# Designing a minibinder for a Bradymonadales four-Cys motif protein

The target is the metallo-mystery pair system four-Cys motif protein from Bradymonadales.

Target sequence: MPLNTSPLTRTLLLPTLLLLIAGCGSAEDDATTQPLTLNFAAQVGQEAFACGQTYEGLGSTQTTFEPFDFRVFISEIELRDDGGQWQPLNLDQDGIWQHQNLALLDFEDATGRCQNGSAETRDIVTGTLPEGTYDALRFTIGVPFELNHIDAATAPSPLNTTAMFWSWLGGYKFMRIEGATTGLDTGWQFHLGSTGCEPAEGGGATSCANPNRARVELSDVDFDADTLIFDLAELVAGANLDQHQESTPSGCMSGPTDSDCQPFFSALNLPHSEQSPEPRQVVRIQAR

Starting binder: MAIYFKDEYNLQMAMDIFEQEGLLSFQPSPDMIELRKPNGETYFVKVEEGDFEDEDGEEVEAKYRLRFENEEDAEEAKEIIKKY

Every verdict on binding comes from a predicted score for the interface, and the structures too are computed rather than measured.

## The first helix and its neighbours

What happens when the binder takes Tyr9His, Asp16Asn, Pro28Trp and Tyr84Val together? Tyr9 rests on target Gly255 and Pro256, Asp16 hydrogen-bonds to target Trp166 and touches Met253, Pro28 grazes target Trp168, and Tyr84 lies against target His244 and Pro249.

The step is predicted to be strongly deleterious. The variant cannot be placed reliably on the target, and no single mutation can be blamed.

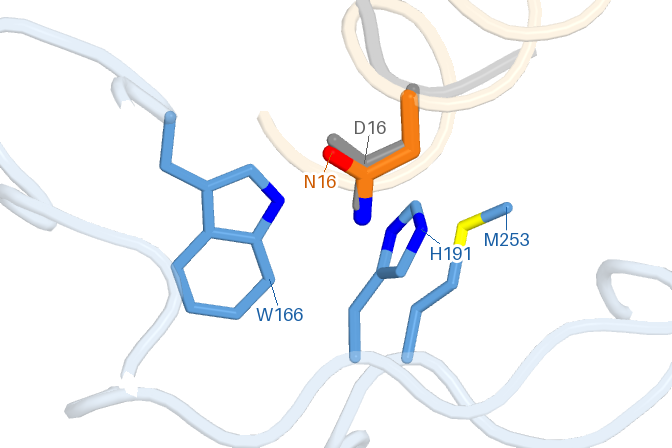
Asp16Asn, laid onto the earlier pose, with the old side chain gray, the new one orange and target Trp166, His191 and Met253 blue. Dashes in these pictures mark polar contacts in a single prediction; a bond that most other predictions lack is treated as absent in the text.

How does Glu8Leu fare, given that this first-helix glutamate leans on target Leu169?

It is far inferior by the score, and no dependable binding mode emerges. Although two leucines might seem a natural pair, this position may need a polar group.

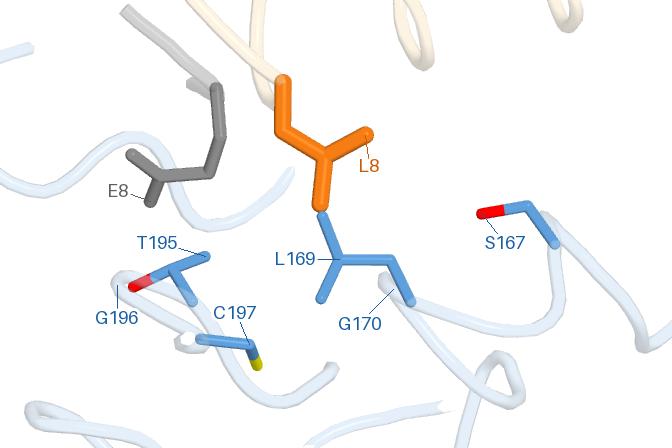
Glu8Leu near target Ser167, Leu169 and Thr195.

One turn along the helix, Gln12 hydrogen-bonds to target Ser167. What does Gln12Met do?

The mutation is predicted to be beneficial and enters the running best. Met12 lies against target Trp166 and Gly170, with a backbone hydrogen bond to Trp166. Binder Asp16 gains a salt bridge to target Lys173 and a hydrogen bond to His191, while binder Tyr9 bonds to the target's Met253 backbone. The flexible, nonpolar methionine probably seats the helix better, despite some lost packing at target Pro249 and Pro256.

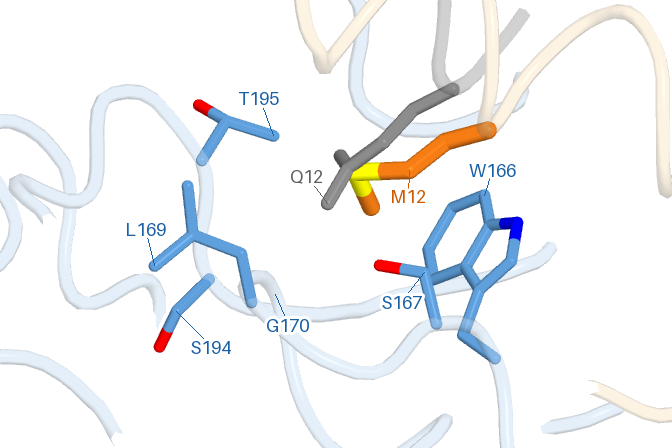
Gln12Met near target Trp166, Ser167 and Gly170.

What follows from Met15Arg, Asp16Gln, Gln20Ser and Gln27Arg? Met15 brushes target Trp166 and Ser167, and Asp16 bonds to target Trp166, Lys173 and His191. Gln20 hydrogen-bonds to target Gln189, and Gln27 to the target's Trp168 backbone.

The result is far inferior by the score, with no trustworthy placement. Removing an acid and adding arginines near target Lys173 may be unfavorable, but the effects cannot be separated.

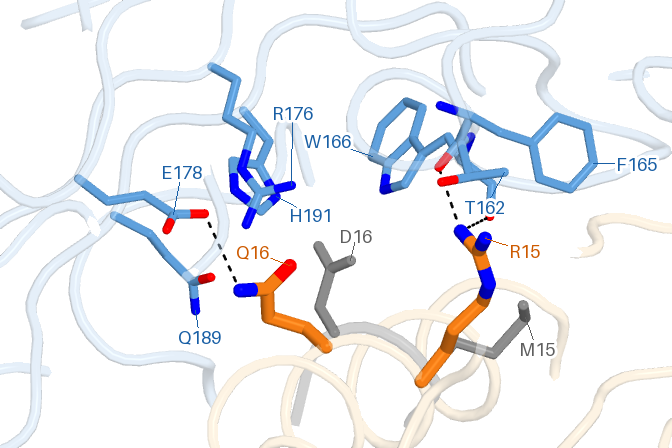
Asp16Gln and Met15Arg near target Trp166, Arg176 and His191.

Binder Glu8 now bonds to target Ser167 as well as touching Leu169, and Gln27, on the second strand, holds target Trp168. What of Glu8Pro with Gln27Ala?

This pair is predicted to be highly deleterious and leaves the binder's position uncertain. Proline could disturb the helix, and alanine cannot form a side-chain hydrogen bond, so either may be responsible.

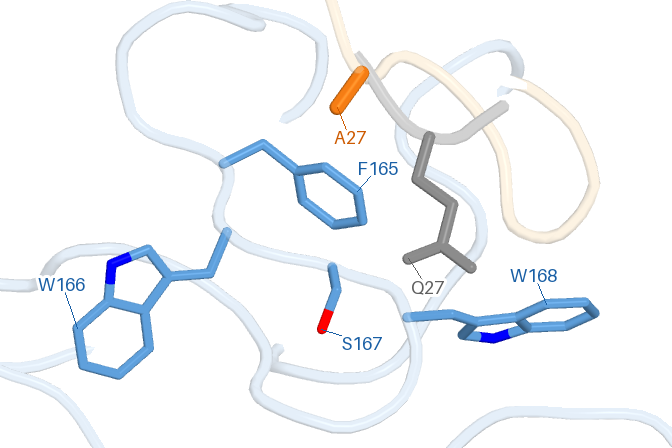
Gln27Ala near target Trp166, Ser167 and Trp168.

Ser25, also on the binder's second strand, has no lasting contact with the target. What is the effect of Ser25Tyr?

By the score, it is far inferior to the running best. Tyr25 reaches target Phe165, but binder Phe26 loses its hold on target Ala152 and Phe165. In this background, the new ring seems to displace its neighbour.

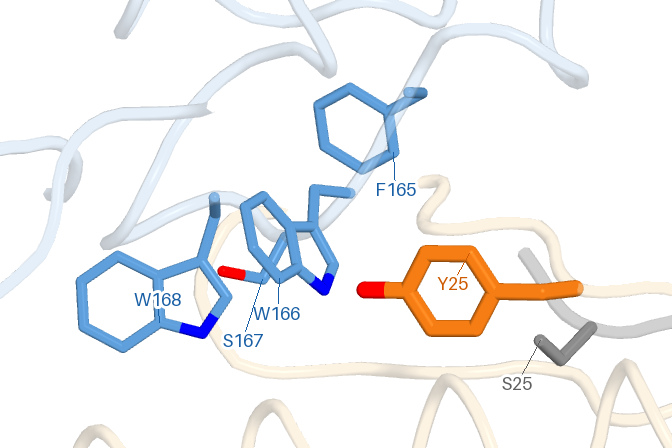
Ser25Tyr near target Phe165 and Trp166.

Ile17, on the binder's first helix, likewise lacks a steady partner. How does Ile17Tyr compare?

It is superior by the score and is carried forward. Tyr17 settles against target Pro249 and Met253, suggesting that its longer aromatic side chain covers a nonpolar patch beyond isoleucine's reach.

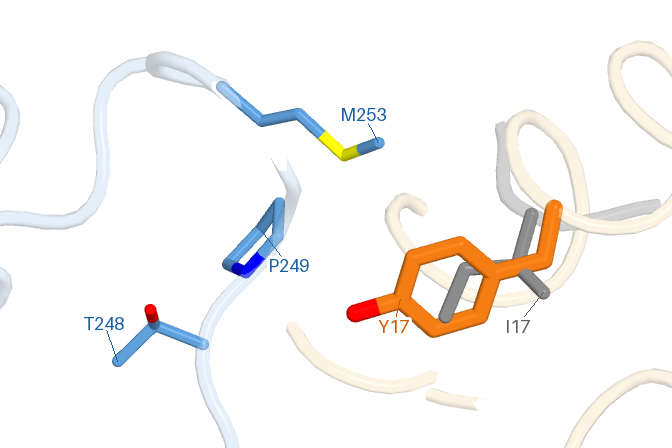
Ile17Tyr near target Thr248, Pro249 and Met253.

## Around the target's tryptophan loop

What comes of combining Met12Leu, Ser29Lys, Pro30Ala and Tyr64Met? Met12 sits on target Trp166, Ser29 skims target Trp168, Pro30 rests on that same tryptophan, and Tyr64 just reaches target Leu169.

The combination is predicted to be strongly deleterious. Ala30 still meets target Trp168, but Leu12 only grazes target Trp166, and binder Tyr9 loses its bonds to the target backbone. Branched leucine may fit less well than methionine, though this step does not isolate it.

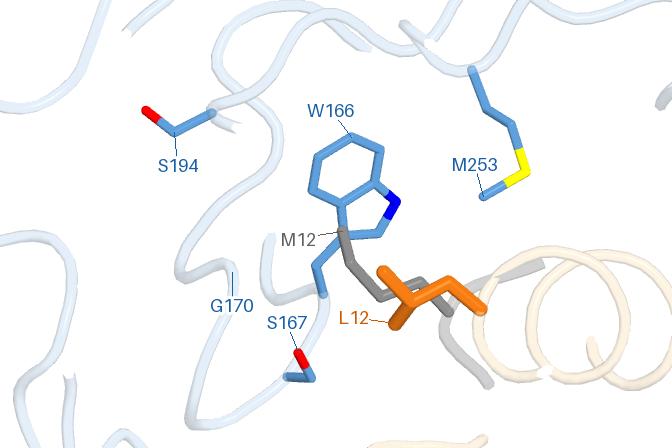
Met12Leu near target Trp166, Ser167 and Met253.

Binder Glu8 contacts target Ser167 and Leu169, while Gln20 hydrogen-bonds to target Gln189. How do Glu8Asn and Gln20Met fare together?

They are predicted to be beneficial, and both join the running best. Asn8 stays against target Leu169, and Met20 trades the hydrogen bond for packing on target Gly187 and Gln189. The gain could come from that packing, from a smaller, uncharged polar residue at position 8, or from both.

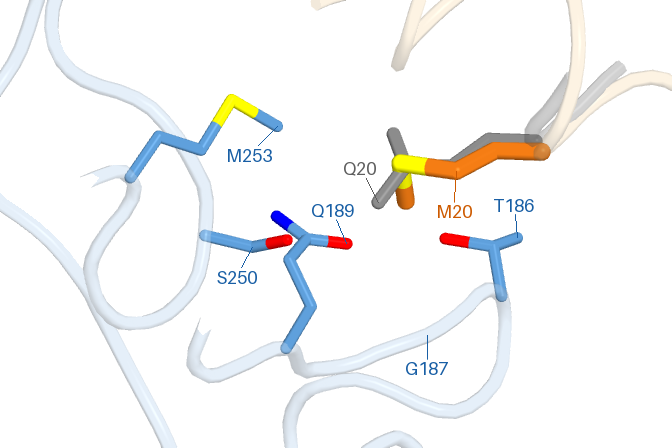
Gln20Met near target Gly187 and Gln189.

What about Met12Leu, Tyr17Ile, Pro30Tyr and Glu49Ile? Met12 touches target Trp166 and Gly170, Tyr17 covers target Pro249 and Met253, Pro30 meets target Trp168, and Glu49 brushes target Pro199.

The variant is far inferior by the score and has no convincing docked arrangement. Undoing the earlier gain at position 17 plausibly contributes, as may the loss of Met12.

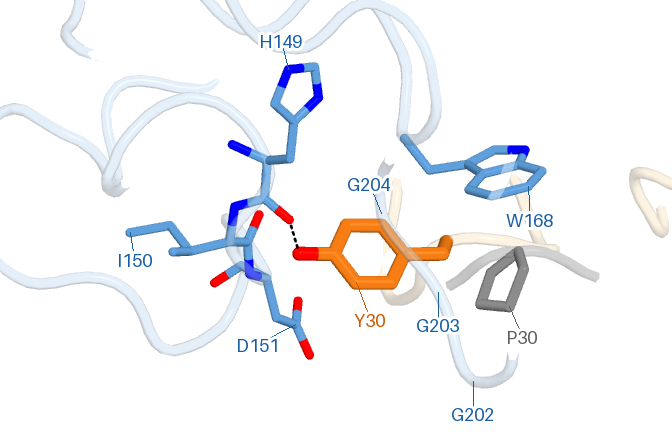
Pro30Tyr near target Asp151, Trp168 and Gly203.

On the binder's second strand, Phe26 nestles among target Ala152, Ala153, Thr162 and Phe165, and Gln27 bonds to target Trp168. What do Phe26Tyr and Gln27Phe do?

Together they are predicted to be highly deleterious. Tyr26 keeps only target Ala153, and Phe27 lies on target Phe165 and Trp166. Binder Met12 and Asp16 each lose an interaction with that tryptophan, so the added bulk may unsettle the helix as well as the strand.

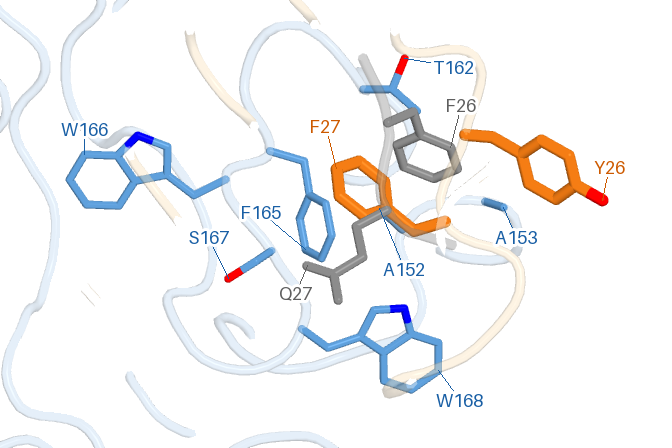
Gln27Phe and Phe26Tyr near target Ala153, Phe165, Trp166 and Trp168.

## The second strand and the helix face

Binder Leu24 lies against target Asn116. What changes with Leu24His?

The mutation is predicted to be neutral and is not kept. His24 only skims target Thr162, and binder Asp16 loses its packing on target His191. The leucine's contact apparently matters little.

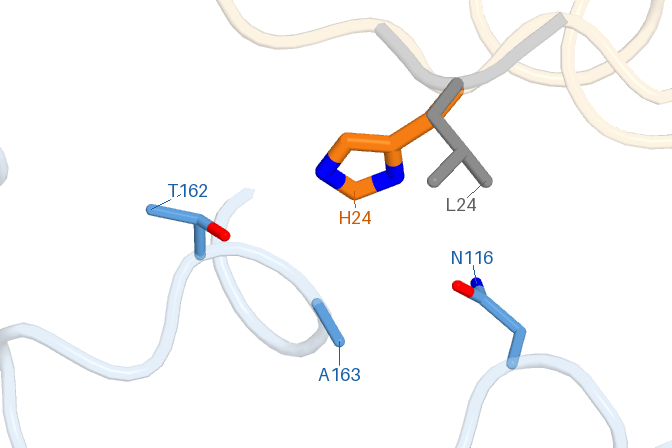
Leu24His near target Asn116 and Thr162.

Pro28 lightly touches target Asp151 and Trp168, whereas Ala77, on the binder's second helix, has no regular contact. How do Pro28Ile and Ala77Ile compare with the running best?

They are about level by the score, so neither is retained. Both isoleucines leave the contacts as they were, which probably explains the lack of effect.

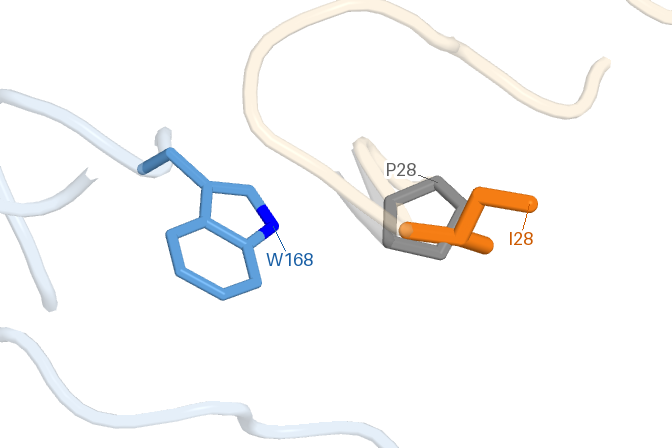
Pro28Ile near target Trp168.

What results from Met13Gln and Pro30Leu, where Met13 covers target Pro249 and Met253 and Pro30 rests on target Trp168?

The pair is far inferior by the score, and the modelled complex is unreliable. A polar amide may suit the nonpolar patch poorly, or leucine may alter the binder loop beside the tryptophan.

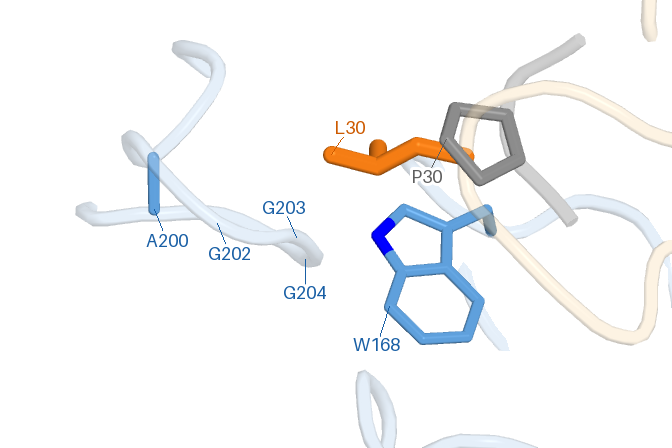
Pro30Leu near target Trp168 and Gly203.

How does the set Tyr9Arg, Glu19Asp, Gln27Asn and Tyr84Val fare? Tyr9 bonds to the target backbone at Met253 and Gly255, Glu19 forms a salt bridge with target Arg176, Gln27 holds target Trp168, and Tyr84 now only brushes target Thr186 and Thr248.

It is predicted to be strongly deleterious, with no credible placement. Possible causes include losing the ring at position 9 and shortening two side chains that reach polar partners.

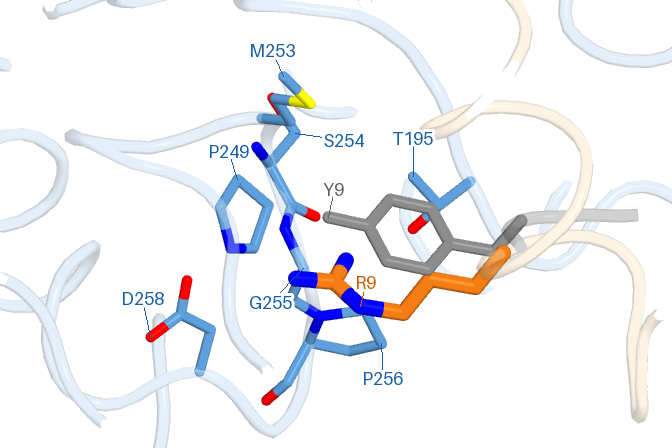
Tyr9Arg, laid onto the earlier pose, near target Thr195, Met253 and Gly255.

What happens with Ala2Val, Ser25Tyr, Pro28Ile and Asp73Leu? Pro28 grazes target Asp151 and Trp168, and the other three binder residues make no persistent contact.

This variant is superior by the score and becomes the running best. Tyr25 lies on target Trp166 and hydrogen-bonds to Lys173, binder Phe26 keeps its place, and binder Asn8, Met12 and Met15 gain contacts with target Ser167. Val2 and Leu73 have no steady partners, and Ile28 remains marginal. Tyr25 is thus a plausible contributor, although it was deleterious alone in an earlier background. The accompanying or intervening mutations may let it sit differently.

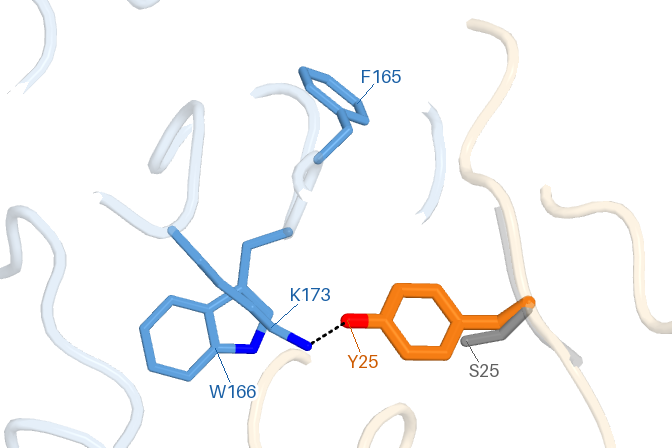
Ser25Tyr near target Phe165, Trp166 and Lys173.

## The whole interface

The overall best design is far superior to the start by the score and has a confidently predicted interface. It carries Ala2Val, Glu8Asn, Gln12Met, Ile17Tyr, Gln20Met, Ser25Tyr, Pro28Ile and Asp73Leu.

Final binder: MVIYFKDNYNLMMAMDYFEMEGLLYFQISPDMIELRKPNGETYFVKVEEGDFEDEDGEEVEAKYRLRFENEELAEEAKEIIKKY

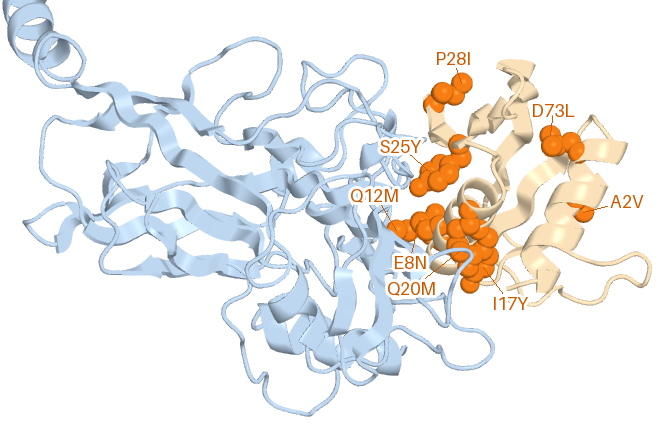
The final complex, with the target pale blue, the binder pale orange and side chains that differ from the start as orange spheres.

The predictions favor a first helix that combines nonpolar packing with polar anchors. The clearest evidence supports methionine at 12, against target Trp166, and tyrosine at 17, which joins binder Met13 on target Pro249 and Met253. The favored helix also has Tyr9 bonding to the target backbone, acids at 16 and 19 facing target Lys173 and Arg176, a polar residue at 8 and methionine at 20.

Along the binder's second strand and the following loop, the predictions favor Phe26 against target Phe165, with Gln27 and Pro30 on target Trp168. Tyrosine at 25 appears suitable only where it leaves Phe26 seated. They disfavor leucine at 8 and, on evidence from combined mutations only, leucine at 12, a polar residue at 13, loss of the acid at 16, and replacement of Tyr9, Phe26, Gln27 or Pro30.